# Designing an antibody Fv against a transposon-transfer assisting protein

The target is a transposon-transfer assisting protein from Bacillota.

Target sequence: MDEYSRIIIEKYCMSHKKTKKSMLLRNLLELSYTMECEPEEEEMMQLSNFIAREKDPELKGALEDLDEFFCW

Starting Fv, numbered sequentially along each chain: VH: EVQLLESGGGLVQPGGSLRLSCAASGFTFSRSKMAWVRQAPGKGLEWVSRIGPRGGEIHYADSVKGRFTISRDNSKNTLYLQMNSLRAEDTAVYYCAGFTLGFSYFDGGYTTYPVEHWGQGTLVTVSS VL: DIQMTQSPSSLSASVGDRVTITCRASQSIVDYLAWYQQKPGKAPKLLIYKASRLYTGVPSRFSGSGSGTEFSLTISGLQPDDFATYYCQQSLSKVRTFGQGTKVEIK

Predicted starting complex, target first:
């Protein structure tokens, strides 16, 4: 992933509001439509950590589906 | 309403070439990851190749690397598989598959909706 | 490549039965495991992804479990529509691989 994807992931980690988190996930998905390279191992590990820690079922489901899309 | 339709299969001699096409409709093709999966007669599924929405993220199974080339033309909503140096073991039904992820903010909550579609396949027979 | 081994290769069962199919990976694939159903002459259909997440429209009698190297697909209350061949697929590697398949037949 590029530098912009890394910034979005960092902001997700620092956010507490569901609406902000959801918007960041949508932005990551929109960016992924333009990507020509694979996510880095570190970025995929961060996504896995977010999935493990996320308590909101809708955000957790979105993270799981993003993870599937990135690996597909 | 979503459709994936493979074409270009047929009978070809060993060492020959074929180009498969997969015509897509009913979804946003340019936002879809795409793949080819094949199945030899009476056998299991074998993943062949995949390609990202913009034509990056290309990967191949070792059995076809160097001989097959996946590509896409988003202006034509079409996925391709160029198959060169064909061998008898390439005989199979070739499926086109696609995966999209939607993200809805306006349906009363925050929801993703993954969608996976497959075509019905096109038969490639490599025989003398 | 990551090898995927299913067991059993085939099984016979009756409507209403509970059946379990297992899938073993040659190395840890975490939870990057999908299950597919295929009927003769038809394309595969996704049932389960991320080891345990049910794909949209798939009946709840299907369930998946496992992580690491060992995974299971369970069908609770087998229906006539469920007689098919089932494949697991790993998606951890950039080079995907399927299991050899498990055929579920009418007893």

All structures and binding effects described here are computed predictions, not experimental measurements.

## Trial 1: Heavy 33 and 56

Changing heavy lysine 33 to tyrosine and heavy glycine 56 to lysine is a large predicted loss for binding. Heavy Tyr33 still touches target Phe69 and Trp72 but lacks lysine's hydrogen bonds to the target backbone at Phe69, Phe70 and Trp72. Heavy Lys56 engages target Glu36, and the pose shifts. Neither change is isolated. The starting design remains the parent, the best design so far.

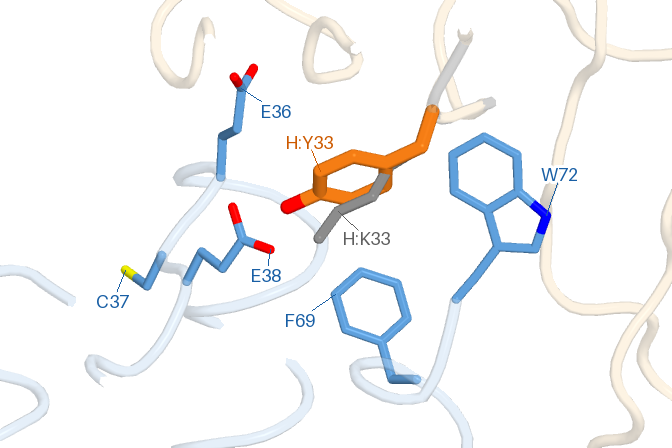
Heavy lysine 33 to tyrosine, overlaid in the new pose, with the old side chain gray, the new orange, and target residues including Phe69 and Trp72 blue. The close-ups each come from a single predicted structure, whose polar contacts are dashed; the description keeps to bonds found in a majority of the models.

## Trial 2: Heavy 31 and light 31

A variant combines heavy arginine 31 to lysine with light aspartate 31 to asparagine. It is predicted to be the stronger binder and becomes the parent. Heavy Lys31 stays against target Tyr33 but gives up a salt bridge to target Glu30. Light Asn31 removes a negative charge near target Glu64 and Asp67. Reduced repulsion is a plausible explanation, although neither change is tested alone.

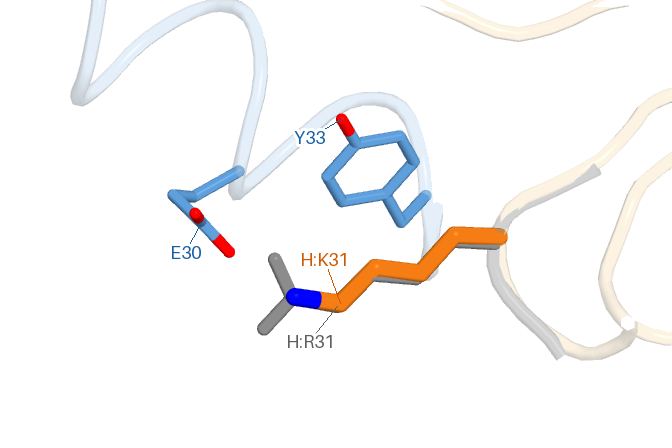
Heavy arginine 31 to lysine, with target Glu30 and Tyr33.

## Trial 3: Heavy 99

The binder bearing heavy phenylalanine 99 to leucine is expected to stick about as well as the parent, which is retained. Leucine loses target Glu68 but still meets Phe69 and Trp72, suggesting that these hydrophobic contacts do not require a ring.

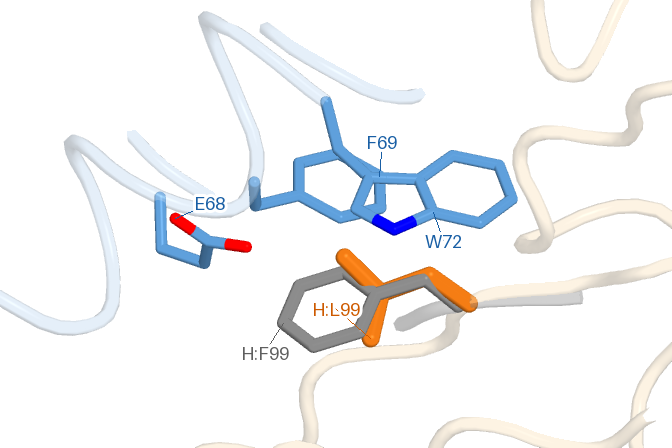
Heavy phenylalanine 99 to leucine, with target Glu68, Phe69 and Trp72.

## Trial 4: Heavy 33

Heavy lysine 33 to glutamate is a large computed loss for binding and is discarded. No reliable pose emerges. Lysine donates hydrogen bonds to the target backbone at Phe69, Phe70 and Trp72, a role that a carboxylate presumably cannot fill.

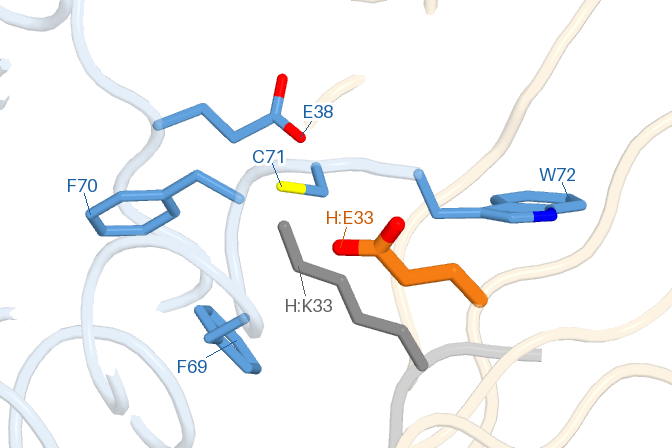
Heavy lysine 33 to glutamate, with target Glu38 and Phe69 through Trp72.

## Trial 5: Heavy 33

The heavy lysine 33 to methionine variant is modelled as much the weaker binder and is dropped. Its placement on the target is uncertain. Methionine approximates lysine's length and flexibility, so the missing ingredient is probably the charged, hydrogen-bonding tip.

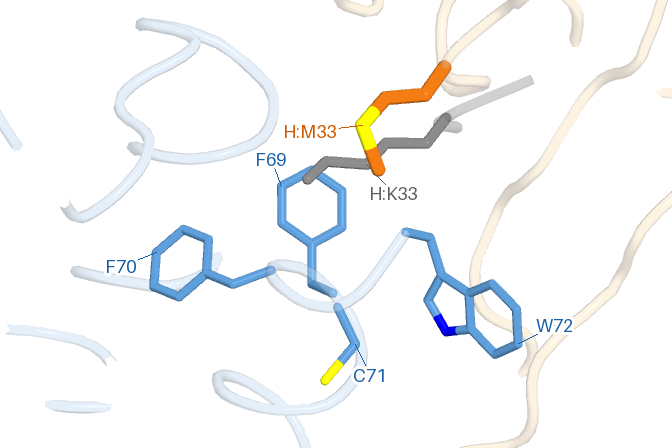
Heavy lysine 33 to methionine, with target Phe69 through Trp72.

## Trial 6: Light 49

With light tyrosine 49 to arginine, the binder is predicted to hold about as well as the parent, which stays. This framework position trades a hydrogen bond to target Asp65 for a salt bridge to target Glu68. Either interaction appears to suit this acidic surface.

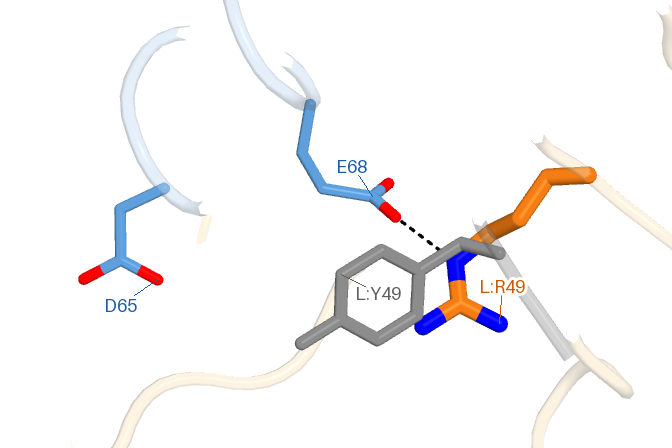
Light tyrosine 49 to arginine, with target Asp65 and Glu68.

## Trial 7: Light 92

Light leucine 92 to phenylalanine is a predicted gain for binding and is carried forward. Leucine in this CDR-L3 position rests against target Glu41, whereas phenylalanine also reaches Met44 and Met45. Flexible methionine side chains fit well around aromatic rings, so added hydrophobic contact likely explains the gain.

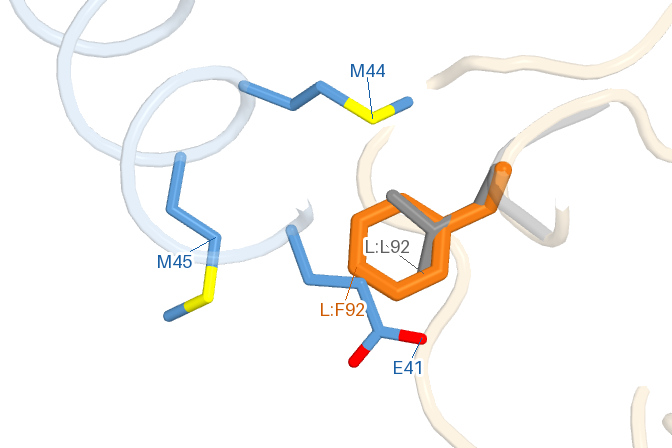
Light leucine 92 to phenylalanine, with target Glu41, Met44 and Met45.

## Trial 8: Heavy 100

Built from this parent, the heavy threonine 100 to arginine variant is computed to bind far more weakly and is rejected. Threonine only grazes target Tyr33 and Phe69, and arginine finds no stable partner. Neighboring heavy Phe99 loses target Glu68, and heavy Leu101 loses its backbone hydrogen bond to target Tyr33. The longer side chain may disturb CDR-H3.

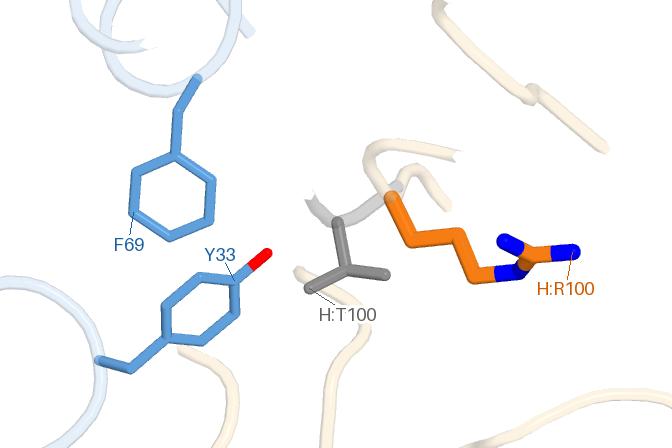
Heavy threonine 100 to arginine, with target Tyr33 and Phe69.

## Trial 9: Heavy 33 and 99

The binder bearing heavy lysine 33 to valine and heavy phenylalanine 99 to valine is expected to stick far worse than the parent, which stands. It has no dependable pose. Both original residues meet target Phe69 and Trp72, and in this parent the lysine also pairs with target Glu38. Earlier results suggest that losing lysine could suffice, but the effects are not separated.

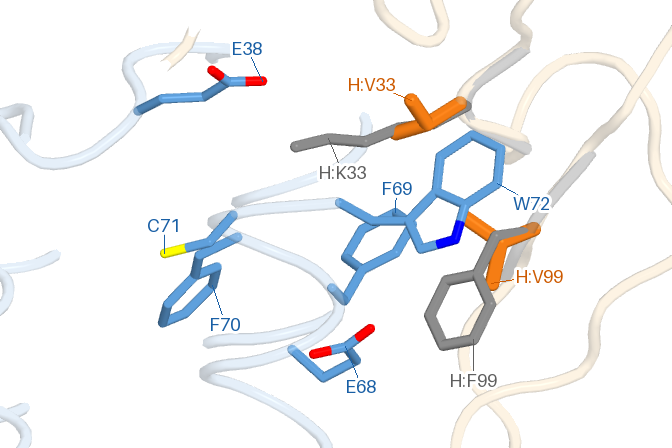
Heavy lysine 33 and phenylalanine 99 to valine, overlaid on the parent's pose, with target Glu38 and Glu68 through Trp72.

## Trial 10: Heavy 110 and light 49

Heavy tyrosine 110 to aspartate with light tyrosine 49 to arginine is a modelled loss for binding, and neither is kept. Heavy Tyr110 in CDR-H3 lies against target Ser22, Met23 and Arg26, while aspartate makes no lasting contact. Light Arg49 again pairs with target Glu68. Because it is neutral alone in an earlier parent, losing heavy Tyr110 is the likelier cause.

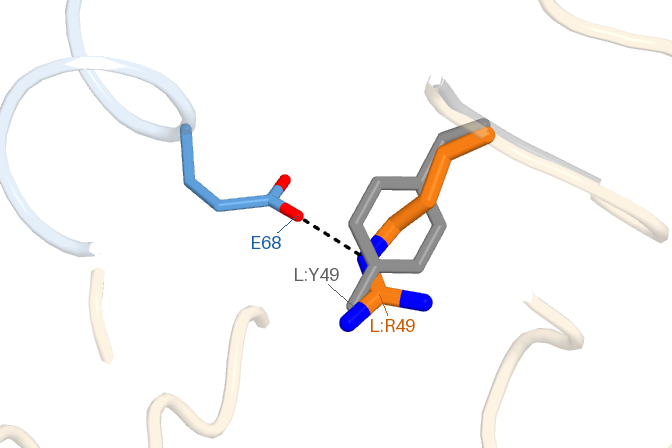
Light tyrosine 49 to arginine, overlaid in the new pose, with target Glu68.

## Trial 11: Heavy 56 and 112

A variant carries heavy glycine 56 to methionine and heavy threonine 112 to aspartate. It is predicted to be much the weaker binder and is set aside. Heavy Met56 adds packing against target Met35 and Glu36. Heavy Asp112 loses threonine's contact with target Ala62 and hydrogen bond to target Asp65, and the pose shifts. Repulsion from the acidic helix is plausible, but replacing glycine may also matter.

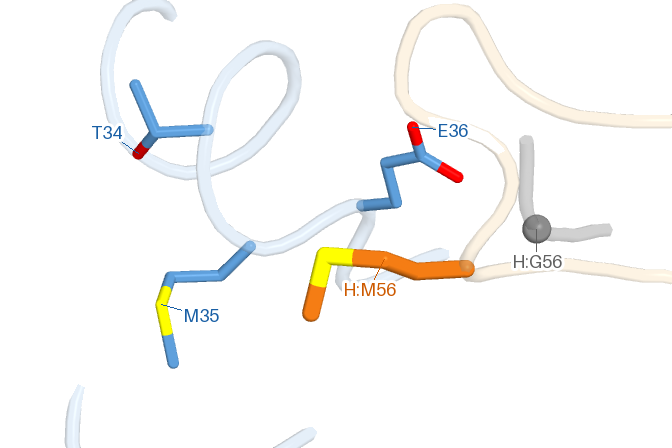
Heavy glycine 56 to methionine, with target Thr34, Met35 and Glu36.

## Trial 12: Light 53

With light arginine 53 to lysine, the binder is computed to hold far worse than the parent, so arginine stays. This CDR-L2 arginine lies along target Gly61 and Glu64 and forms a salt bridge with Asp65. Lysine pairs with Glu64 instead, and several CDR-H3 contacts disappear. Charge alone evidently cannot replace arginine's reach and flat guanidinium group.

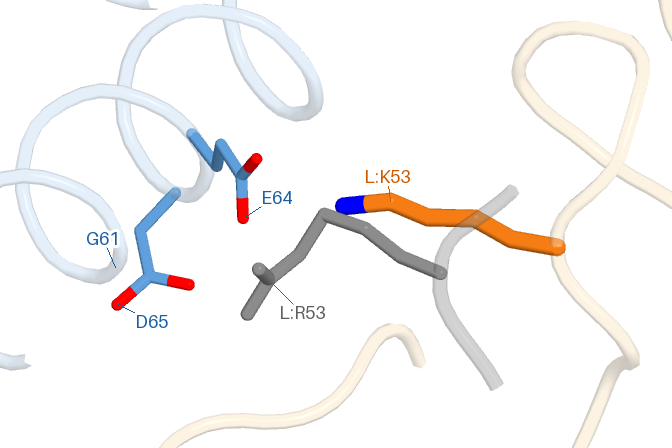
Light arginine 53 to lysine, with target Gly61, Glu64 and Asp65.

## Trial 13: Heavy 103

Heavy phenylalanine 103 to methionine is predicted to be roughly binding-neutral and is not adopted. Methionine keeps contact with target Arg26 and Leu29 while losing Leu25. A flexible hydrophobic side chain seems adequate against this helix.

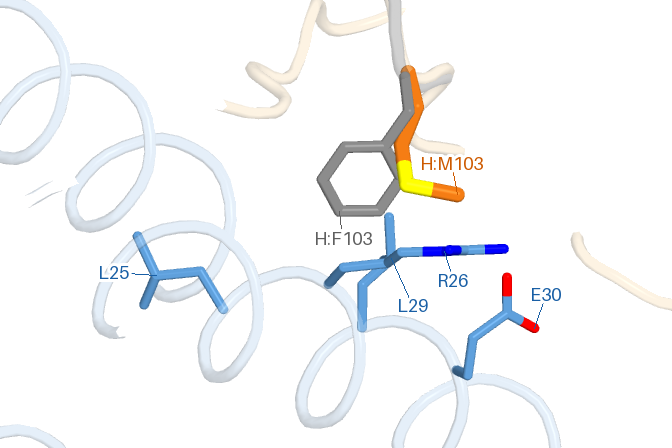
Heavy phenylalanine 103 to methionine, with target Leu25, Arg26 and Leu29.

## Trial 14: Heavy 101

The heavy leucine 101 to tyrosine variant is modelled as far weaker in binding and is discarded. It cannot be placed with confidence. Leucine nestles among target Leu29, Asp65, Leu66 and Phe69, a largely hydrophobic site that may not accommodate a larger ring with a polar tip.

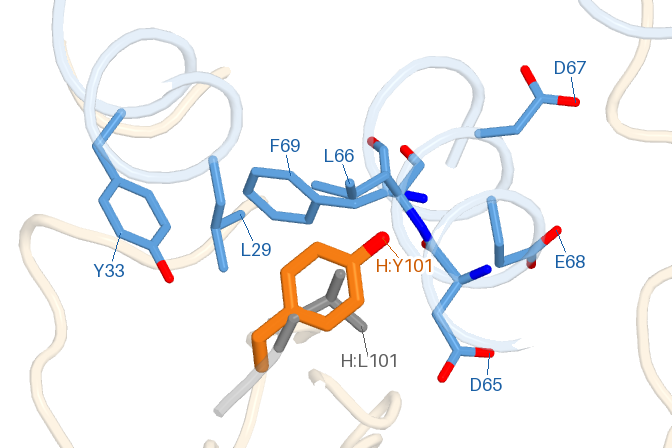
Heavy leucine 101 to tyrosine, overlaid on the parent's pose, with target Leu29, Tyr33 and Asp65 through Phe69.

## Trial 15: Heavy 99 and 110

The binder bearing heavy phenylalanine 99 to alanine and heavy tyrosine 110 to aspartate is expected to stick far worse, leaving the parent in place. Alanine retains only target Trp72, aspartate again lacks a steady partner, and the pose moves. The loss exceeds that in trial 10, hinting that alanine is too small, though it is not tested alone.

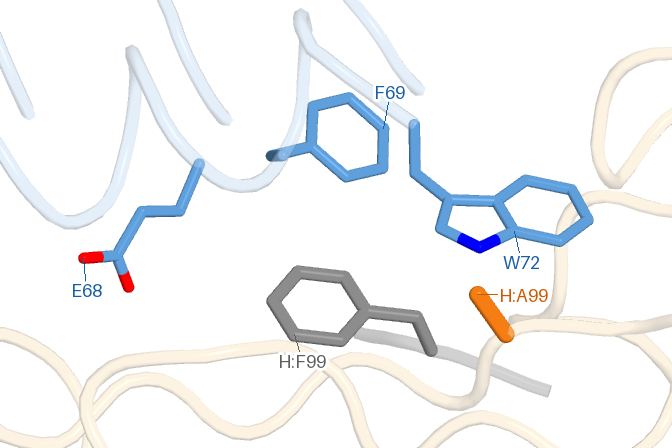
Heavy phenylalanine 99 to alanine, with target Glu68, Phe69 and Trp72.

## Trial 16: Heavy 114 and light 31

Heavy proline 114 to valine with light asparagine 31 to isoleucine is a large predicted loss for binding and is rejected. Valine increases contact with target Asp65 and Glu68, while isoleucine merely brushes target Ser48. However, heavy Leu101, Phe103 and Thr112 all lose interactions. Proline may brace CDR-H3, but either change could be responsible.

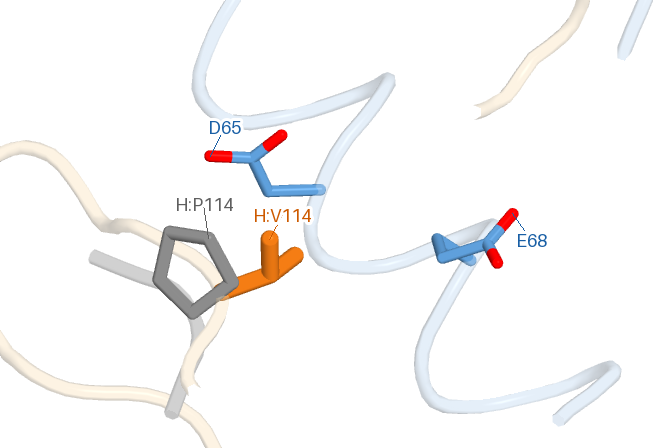
Heavy proline 114 to valine, with target Asp65 and Glu68.

## Trial 17: Heavy 53

The heavy proline 53 to leucine variant is computed to be much the weaker binder and is dropped. Proline rests on target Glu36, whereas leucine meets target Tyr33 and hydrogen-bonds to Glu36 through its backbone. The pose shifts, separating heavy Ala35 from target Trp72 and breaking heavy Lys33's bond to target Phe70. Proline's rigidity probably helps position CDR-H2.

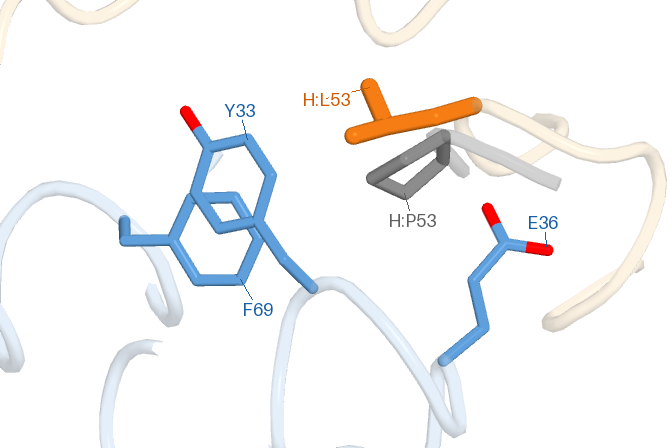
Heavy proline 53 to leucine, with target Tyr33, Glu36 and Phe69.

## The resulting design

The best design comes from trial 7. It carries heavy arginine 31 to lysine, light aspartate 31 to asparagine and light leucine 92 to phenylalanine. It is predicted to bind better than the start, with a confidently modelled interface.

Final sequence: VH: EVQLLESGGGLVQPGGSLRLSCAASGFTFSKSKMAWVRQAPGKGLEWVSRIGPRGGEIHYADSVKGRFTISRDNSKNTLYLQMNSLRAEDTAVYYCAGFTLGFSYFDGGYTTYPVEHWGQGTLVTVSS VL: DIQMTQSPSSLSASVGDRVTITCRASQSIVNYLAWYQQKPGKAPKLLIYKASRLYTGVPSRFSGSGSGTEFSLTISGLQPDDFATYYCQQSFSKVRTFGQGTKVEIK

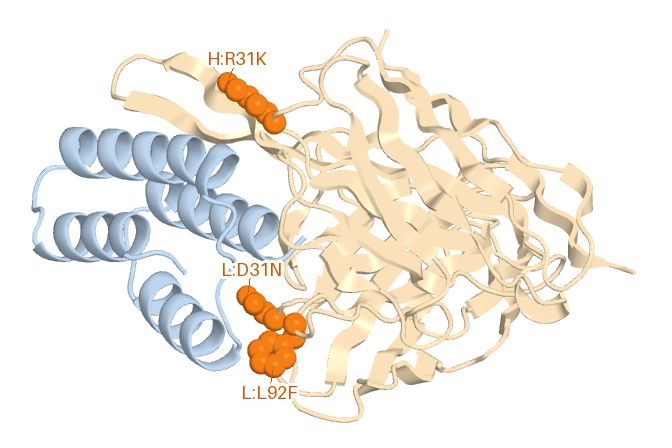
The final complex, with the target pale blue, the binder pale orange and the changed side chains as orange spheres.

## What this target wants

Around target Phe69 and Trp72, the predictions favor a hydrogen-bonding lysine at heavy 33, leucine at heavy 101, and phenylalanine or leucine at heavy 99. Farther out, they favor phenylalanine or methionine at heavy 103, probably tyrosine at heavy 110, and phenylalanine at light 92 against target Met44 and Met45.

Along the target's acidic stretch from Glu64 to Glu68, they favor cations and hydrogen-bond donors: arginine specifically at light 53, tyrosine or arginine at light 49, and probably threonine at heavy 112 and asparagine at light 31.

They argue against acidic side chains facing that stretch, arginine at heavy 100 and tyrosine at heavy 101. Heavy Pro53, and possibly Pro114, appear best left alone, since new local contacts may come at the cost of loop shape.